Reading an antibody interface on a MerR-family regulator, one replacement at a time

The surface this antibody covers is mostly helical and chemically mixed. Tyrosines and a valine offer greasy, aromatic ground, a row of acidic residues runs beside them, and basic residues sit at the edges. The target is a MerR family transcriptional regulator from Cytophagia, a member of a family of DNA-binding proteins. The binder is an antibody Fv, a heavy-chain and a light-chain variable domain.

Target sequence: MKDDSHKLYYNINEAAARYGFDASKLRYWESVFPMLKPEKRGGDRIYTLADLEILDEIVYLVEHKKHKLSAARQIMESDRSQRSKIKRAIQQLEVVKRYLQDVKELLK

Starting antibody, the first template: VH: EVQLQQSGPELVKPGASVKISCKASGYTFTESDMNWVKQSPEKSLEWIGEMDPKNGETTYNQNFKAKATLTVDQSSSTAYMQLKSLTSEDSAVYYCAREPNRFGGKYIFAMDVWGTGTTVTVSS VL: DIQMTQSPASLSASVGATVTITCRTSENVGRFLAWYQQRQGKSPQLLVYATSNLADGVPSRFSGSGSGTQYSLKINSLQSEDVARYYCQHSFRGPLTFGGGTQLEIK

The two are predicted to dock like this:
Amino acid sequence: MKDDSHKLYYNINEAAARYGFDASKLRYWESVFPMLKPEKRGGDRIYTLADLEILDEIVYLVEHKKHKLSAARQIMESDRSQRSKIKRAIQQLEVVKRYLQDVKELLK
Amino acid sequence: EVQLQQSGPELVKPGASVKISCKASGYTFTESDMNWVKQSPEKSLEWIGEMDPKNGETTYNQNFKAKATLTVDQSSSTAYMQLKSLTSEDSAVYYCAREPNRFGGKYIFAMDVWGTGTTVTVSS
Amino acid sequence: DIQMTQSPASLSASVGATVTITCRTSENVGRFLAWYQQRQGKSPQLLVYATSNLADGVPSRFSGSGSGTQYSLKINSLQSEDVARYYCQHSFRGPLTFGGGTQLEIK
């Protein structure tokens, strides 16, 4: 099922080849999409599985949905900002919940 | 539970038009694209097009641009497909199918829930 | 348009067998390949998305694999309820297209 998924890291050529692209396209996309930030180690770009998920999203929005690059970037930035706000709100509610539980225990 | 309930079967004459409905429930209607698919009597599947229900934007398969019109009513969470100038070649089962967006979830790049199907029979 | 060549067109196998359905694409579609199951008289149901991810509720005896232009759906330990028509579909670019389908029967 996931024999290739044992591979945790991809260089830029391997990442591009997954879609039939040249590496130059991915280098350009790195400059356009702030969330696409593969780590550089010894001058080589290292794409993780998380970086590949971001690439899949970009490819889907640009190639399948036909968004222009700037629109695709805005969609991805908005989605990530929304998820971050929701995550912080949940964390704050968890903190309030624990505080109220602690107060309830002290008032016994 | 996510459900796509389609309108019932249609028996129509050549040259007529039909409008098929697809009522969505169990999810936020505007957070997924709606696709339409034709299944011929020979069981082949053809993608007709998709609609973004947030803004009404559509993308059509070139083969269906003159045949199909996709619309949406956000207030009733209902997608519609009108087929016009019907011929016997249009006799088929038509499905609506949901394509989830990343927003609020993950992209799956596929149609994860299909409607109940609407049989259109064009006869003279 | 990306052409999807699915094989075999039909197959028959015994309960417990392992079967493989293949889908060849006319160009690289990356991970954007899905598999659907359609039982007699029913709507299609998603089995596999993004080449190898099982949809919710799909038994683990189903698996998807492939890359580039060659993709496969494998069914281990075939069960009688697996009698259905199976389709591959890409969502990479251009109009979405489906394979011609594979009819699976028991014995």

Residues are numbered sequentially along each chain, not by an antibody scheme. All structures here are computed models, and every effect is a model's estimate of the interface, with no laboratory test behind it.

In the starting model, heavy-chain Asp33, Glu50 and Glu99 all form salt bridges with the target's Lys65. Heavy-chain Tyr107 and Phe109 lie against the target's Tyr60 and its acidic neighbors. Light-chain Phe32 sits among the target's Tyr19, Asp56, Val59 and Tyr60, while light-chain Phe92 touches Phe21 and Val59, and light-chain Arg93 pairs with Glu63. Each mutant below is compared with the template of the moment.

The first mutant joins heavy-chain R102K + light-chain R31M, and it is expected to be a weaker binder than the template. Arg102, in CDR-H3, had a salt bridge with the target's Asp79; Lys102 has only a faint contact with Ile75. In CDR-L1, Arg31 had a salt bridge with Asp56, and Met31 merely rests against that residue. Losing two charge pairs probably contributes, though the shares can't be separated.

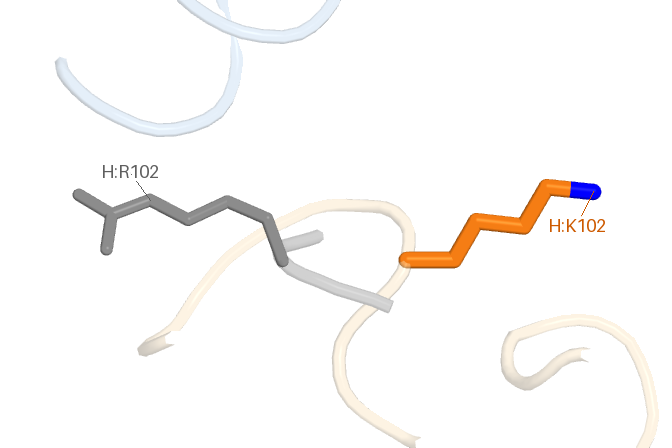
Heavy-chain R102K, with the old binder laid onto the new pose, the old side chain gray and the new one orange; target residues would be blue, but none is close enough to be drawn. Throughout, dashed lines are the polar contacts of just the one model drawn; some don't hold up in repeat predictions, and the text doesn't count them.

Next comes light-chain F92E, in CDR-L3, with a large predicted loss. Phe92 lay against the target's Phe21 and Val59, and its backbone hydrogen-bonded with the backbone of His64. With Glu92 the model no longer places this part of the interface reliably. A likely reason is that a charged side chain suits this hydrophobic contact poorly.

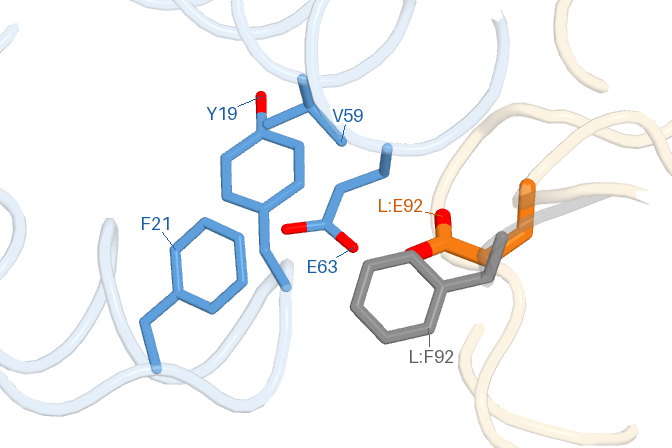
Light-chain F92E, with the target's Tyr19, Phe21, Val59 and Glu63.

The mutant with heavy-chain D33T + light-chain R93N is expected to hurt binding. Asp33, in CDR-H1, had a salt bridge with the target's Lys65, which uncharged Thr33 can't form; it only grazes the lysine. Arg93, in CDR-L3, had one with Glu63, whereas Asn93 hydrogen-bonds to Lys66 instead. The loss of paired charges plausibly matters, but which position costs more is unknown.

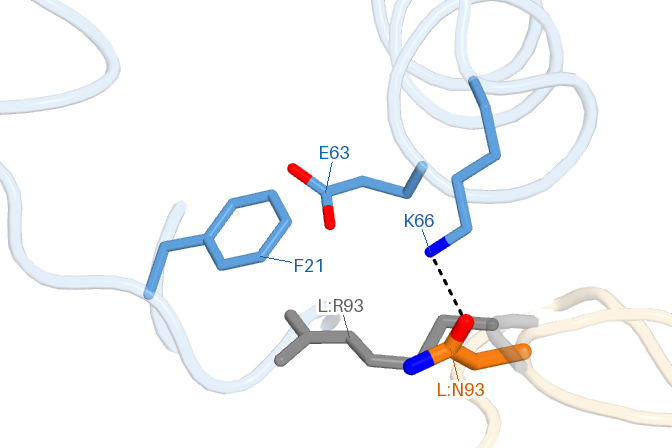
Light-chain R93N, with the target's Phe21, Glu63 and Lys66.

Light-chain F32Y, in CDR-L1, adds a single hydroxyl, and predicted affinity decreases sharply. Phe32 touched the target's Tyr19, Asp56, Val59 and Tyr60. Tyr32 gains a hydrogen bond to the backbone of Asp56 but keeps only Asp56 and Val59 as packing partners. The new bond apparently doesn't repay the lost aromatic contacts.

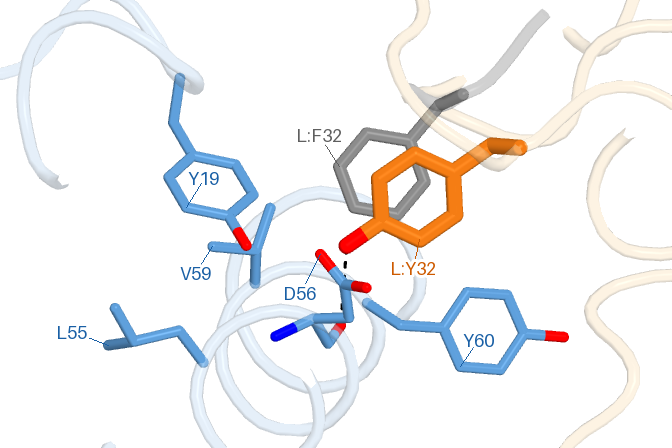
Light-chain F32Y, with the target's Tyr19, Leu55, Asp56, Val59 and Tyr60.

With heavy-chain F103I + light-chain R93Y, the model again foresees weaker binding. Phe103, in CDR-H3, rested on the target's Gln82, and Ile103 has no lasting contact. Tyr93 makes only slight contact with Glu63, where Arg93 had a salt bridge. Tyrosine carries no positive charge to offer that glutamate, which may explain part of the loss.

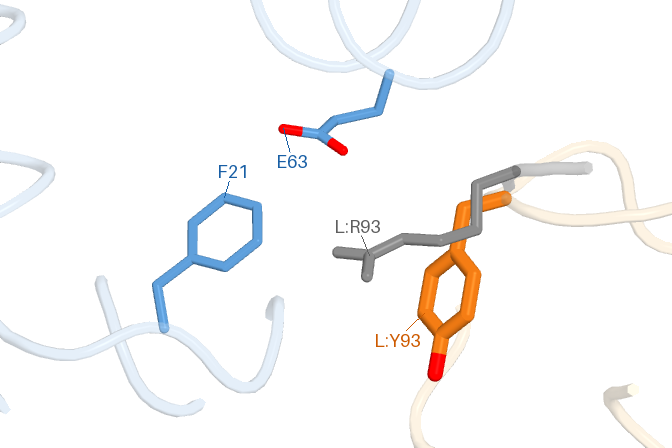
Light-chain R93Y, with the target's Phe21 and Glu63.

Light-chain N28I, in CDR-L1, is a lone replacement, and it is expected to help. Asn28 hydrogen-bonded to the backbone of the target's Ala17. Ile28 gives that up and lies against Tyr19 instead. Hydrophobic contact with an aromatic ring seems worth more here than the polar bond. The template now carries Ile28.

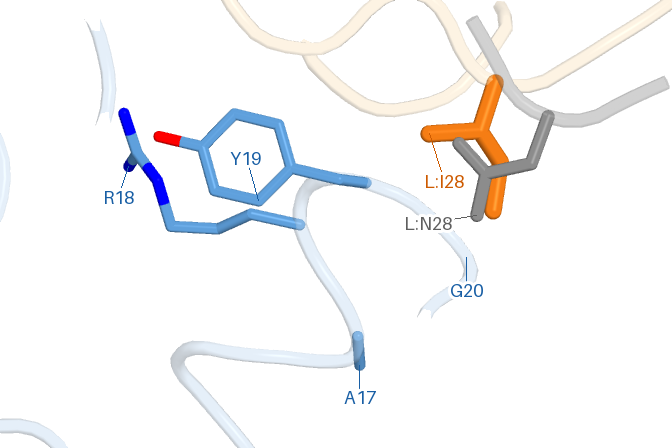
Light-chain N28I, with the target's Ala17, Arg18, Tyr19 and Gly20.

From there, heavy-chain Y107H + light-chain I28V is expected to bind about as well as the template. His107, in CDR-H3, hydrogen-bonds to the target's Glu57 and still touches Tyr60. Val28 keeps Tyr19 and adds Gly20. Elsewhere, heavy-chain Glu99 loses its salt bridge with Lys65, while heavy-chain Glu50 gains hydrogen bonds to Tyr60 and His64. These shifts may roughly cancel, and the template stays put.

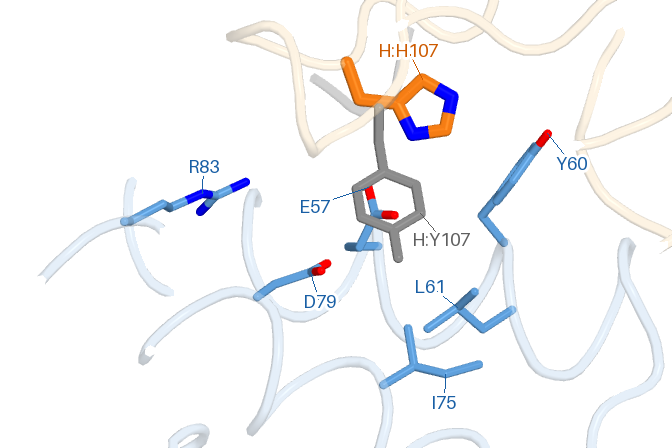
Heavy-chain Y107H, with the target's Glu57, Tyr60, Leu61, Ile75, Asp79 and Arg83.

Heavy-chain F109T + light-chain L96D brings a predicted loss. Phe109, in CDR-H3, covered the target's Asp56 and Tyr60; the smaller Thr109 reaches only Tyr60. In CDR-L3, Leu96 lay against His64, which Asp96 scarcely meets, although the backbone of light-chain Ser91 gains a hydrogen bond to that histidine. Reduced hydrophobic contact is a reasonable explanation for the pair, not for either member alone.

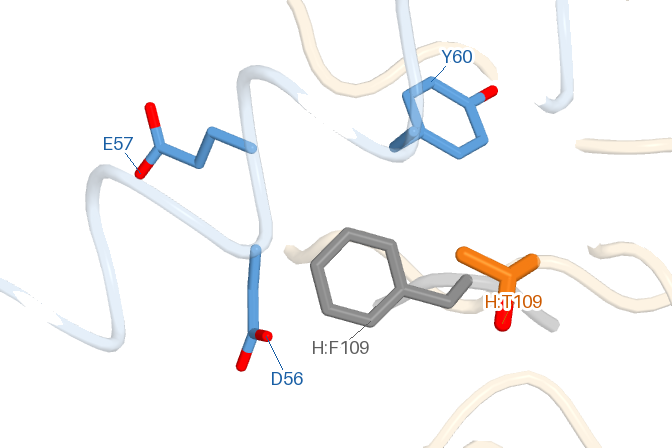
Heavy-chain F109T, with the target's Asp56, Glu57 and Tyr60.

The mutant carrying light-chain R31K + light-chain F92Y is expected to be a weaker binder. Lys31 keeps the salt bridge with the target's Asp56 and also stays near the like-charged Arg18. Tyr92 gains a hydrogen bond to the backbone of Tyr19 and retains Val59 and the backbone pairing with His64, but no longer touches Phe21. The contacts look largely preserved, so they don't clearly account for the drop.

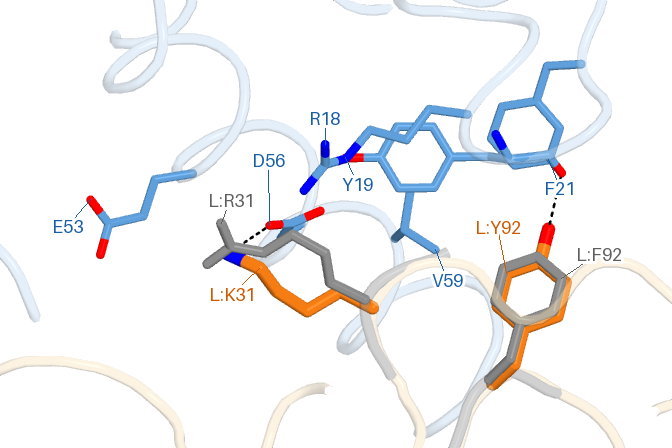
Light-chain R31K and F92Y, with the target's Arg18, Tyr19, Phe21, Glu53, Asp56 and Val59.

Light-chain R31N + light-chain S91T gives a predicted gain. Asn31 swaps the salt bridge with the target's Asp56 for a hydrogen bond and, being neutral, no longer sets a positive charge beside Arg18. Thr91, in CDR-L3, hydrogen-bonds to His64 through its backbone, where Ser91 made only marginal contact. Easing the repulsion near Arg18 may help, even though light-chain Arg93 loses its salt bridge with Glu63 in this model. Both replacements enter the template together, so neither earns sole credit.

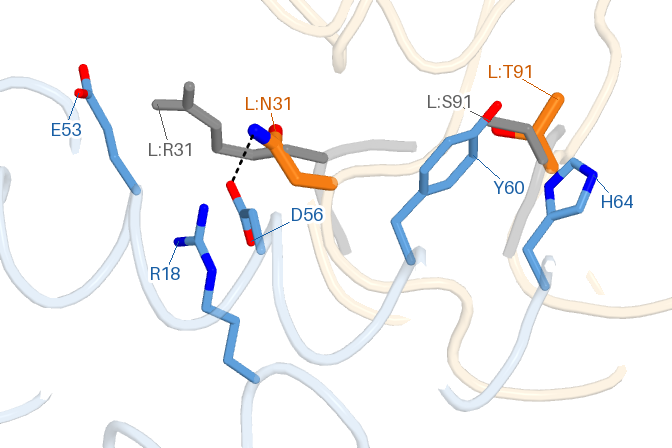
Light-chain R31N and S91T, with the target's Arg18, Glu53, Asp56, Tyr60 and His64.

Now heavy-chain E99L + light-chain N31I, for which predicted affinity increases. Glu99, in CDR-H3, had hydrogen bonds to the target's Tyr60 and His64 and a salt bridge with Lys65; Leu99 lies against Tyr60 and His64 instead. Ile31 keeps contact with Asp56 but loses the hydrogen bond. Heavy-chain Asp52 picks up a salt bridge with Lys65, which may offset the charge lost at position 99. The template takes on Leu99 and Ile31, again as a pair.

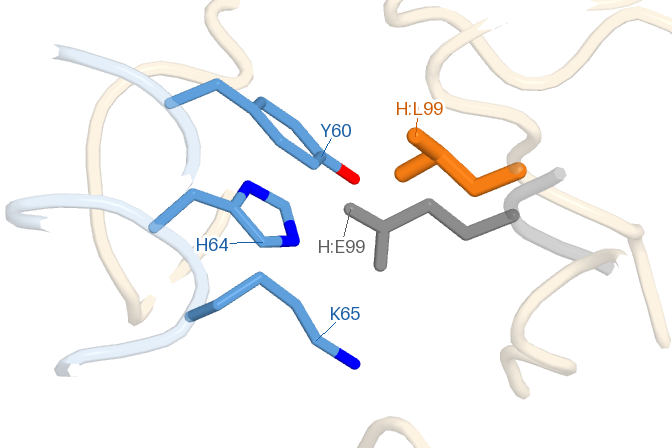
Heavy-chain E99L, with the target's Tyr60, His64 and Lys65.

Heavy-chain Y107R, on its own, is expected to make little difference. Tyr107 touched the target's Glu53 and Glu57 and hydrogen-bonded to Glu57 and Arg83. Arg107 forms salt bridges with Glu53 and Asp56, and heavy-chain Arg102 gains one with Glu57, but heavy-chain Phe109 loses its contact with Asp56. New charge pairs and lost contacts appear to balance. Tyr107 remains.

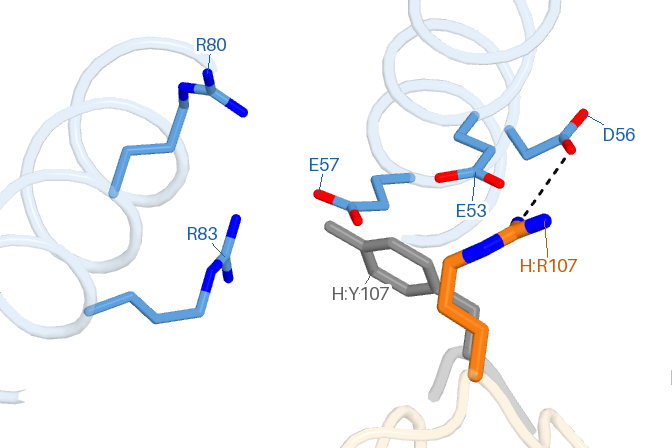
Heavy-chain Y107R, with the target's Glu53, Asp56, Glu57, Arg80 and Arg83.

Heavy-chain D33L + light-chain F32R is expected to hurt badly. Asp33 had its salt bridge with the target's Lys65, and Phe32 sat among Tyr19, Asp56, Val59 and Tyr60. The model can't settle either new side chain against the target. Leucine can't pair with a lysine's charge, and arginine is a poor match for a largely aromatic and hydrophobic setting, so both may contribute.

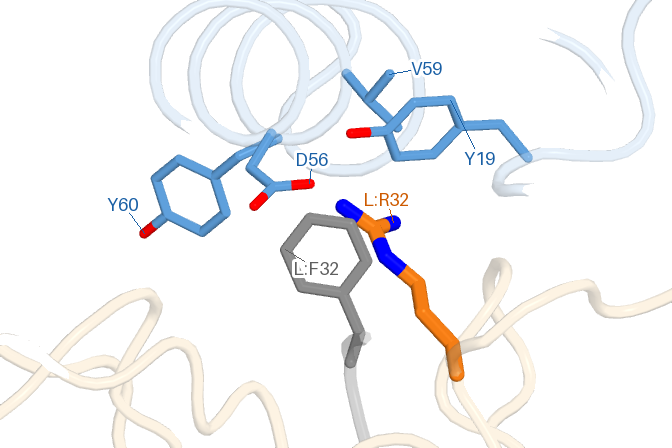
Light-chain F32R, with the target's Tyr19, Asp56, Val59 and Tyr60.

Light-chain L96Q, another single replacement, leaves predicted affinity about level. Leu96 rests on the target's His64, and Gln96 does the same. A neutral polar side chain of similar size seems to be tolerated here. The template keeps Leu96.

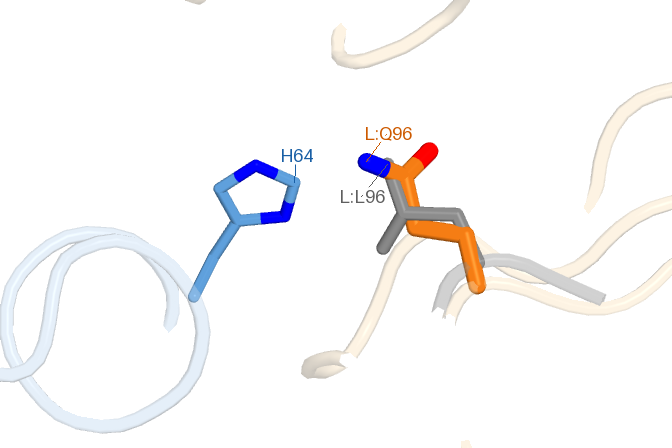
Light-chain L96Q, with the target's His64.

For light-chain T91K + light-chain R93W, the model forecasts a steep loss. Lys91 makes only weak contact with the target's His64, losing the backbone hydrogen bond of Thr91. Trp93 has no stable partner, so the salt bridge between Arg93 and Glu63 disappears. The whole pose shifts as well, and heavy-chain Leu99 leaves Tyr60. That wider movement makes it hard to assign the damage to one position.

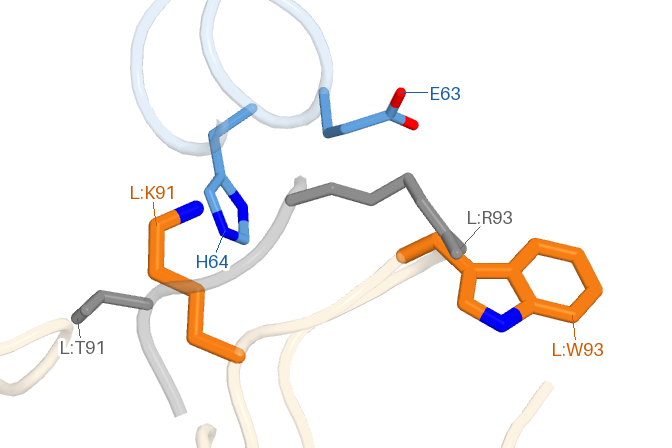
Light-chain T91K and R93W, with the target's Glu63 and His64.

Light-chain I28D + light-chain G30L also comes with a large predicted loss. Asp28 abandons the target's Tyr19, which Ile28 had covered. Leu30 now lies against Tyr19, and light-chain Phe32 loses its contacts with both Tyr19 and Asp56. Swapping a hydrophobic side chain for a charged one probably hurts, but Leu30 may share the blame by disturbing Phe32's surroundings.

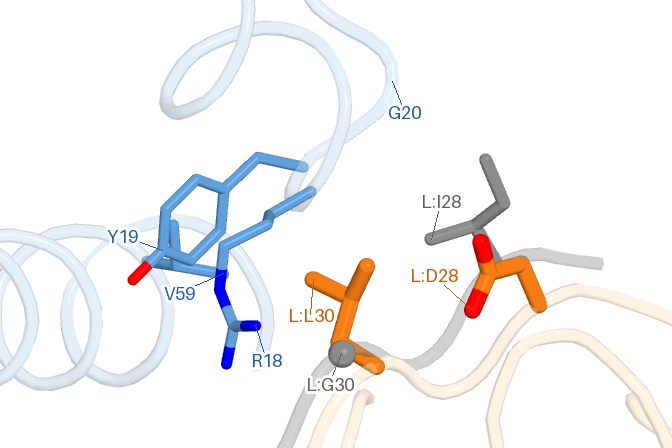
Light-chain I28D and G30L, with the target's Arg18, Tyr19, Gly20 and Val59.

The best design overall is therefore the template with heavy-chain E99L and light-chain N28I, R31I and S91T. It is expected to be a far stronger binder than the starting antibody, and its interface is modelled with confidence.

Best design: VH: EVQLQQSGPELVKPGASVKISCKASGYTFTESDMNWVKQSPEKSLEWIGEMDPKNGETTYNQNFKAKATLTVDQSSSTAYMQLKSLTSEDSAVYYCARLPNRFGGKYIFAMDVWGTGTTVTVSS VL: DIQMTQSPASLSASVGATVTITCRTSEIVGIFLAWYQQRQGKSPQLLVYATSNLADGVPSRFSGSGSGTQYSLKINSLQSEDVARYYCQHTFRGPLTFGGGTQLEIK

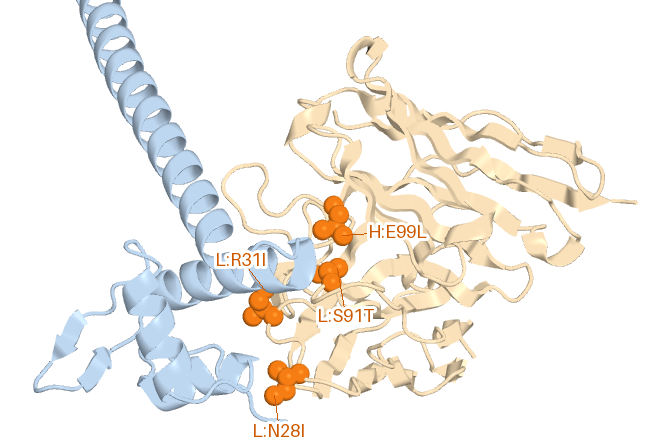
The whole final complex, with the target pale blue, the binder pale orange and the side chains that differ from the start as orange spheres.

What does this target want from a binder? The predictions favor an aromatic, nonpolar core in the light chain. Phe32 is the clearest case, since even tyrosine alone is costly there. Phe92 should also stay: glutamate alone is very damaging, and tyrosine appeared in a weaker pair. Position 28 favors a hydrophobic side chain facing the target's Tyr19. Isoleucine helps on its own, valine seems acceptable, and aspartate appeared in a much weaker pair.

Around that core, charge should be placed selectively. The predictions favor keeping heavy-chain Asp33 opposite the target's Lys65 and light-chain Arg93 opposite Glu63, because every mutant that altered either one lost ground, though always with a second replacement present. Light-chain position 31 is less certain: asparagine and then isoleucine came with gains, methionine and lysine with losses, each time alongside another change. Leu99 in the heavy chain and Thr91 in the light chain also arrived in company, so their individual worth is open.

Some positions are forgiving. Heavy-chain position 107 accepts arginine with little expected change, and light-chain position 96 accepts glutamine. What to avoid, on these predictions, is polar or charged chemistry at light-chain positions 32 and 92, and giving up the charge partners of Lys65 and Glu63 without a replacement.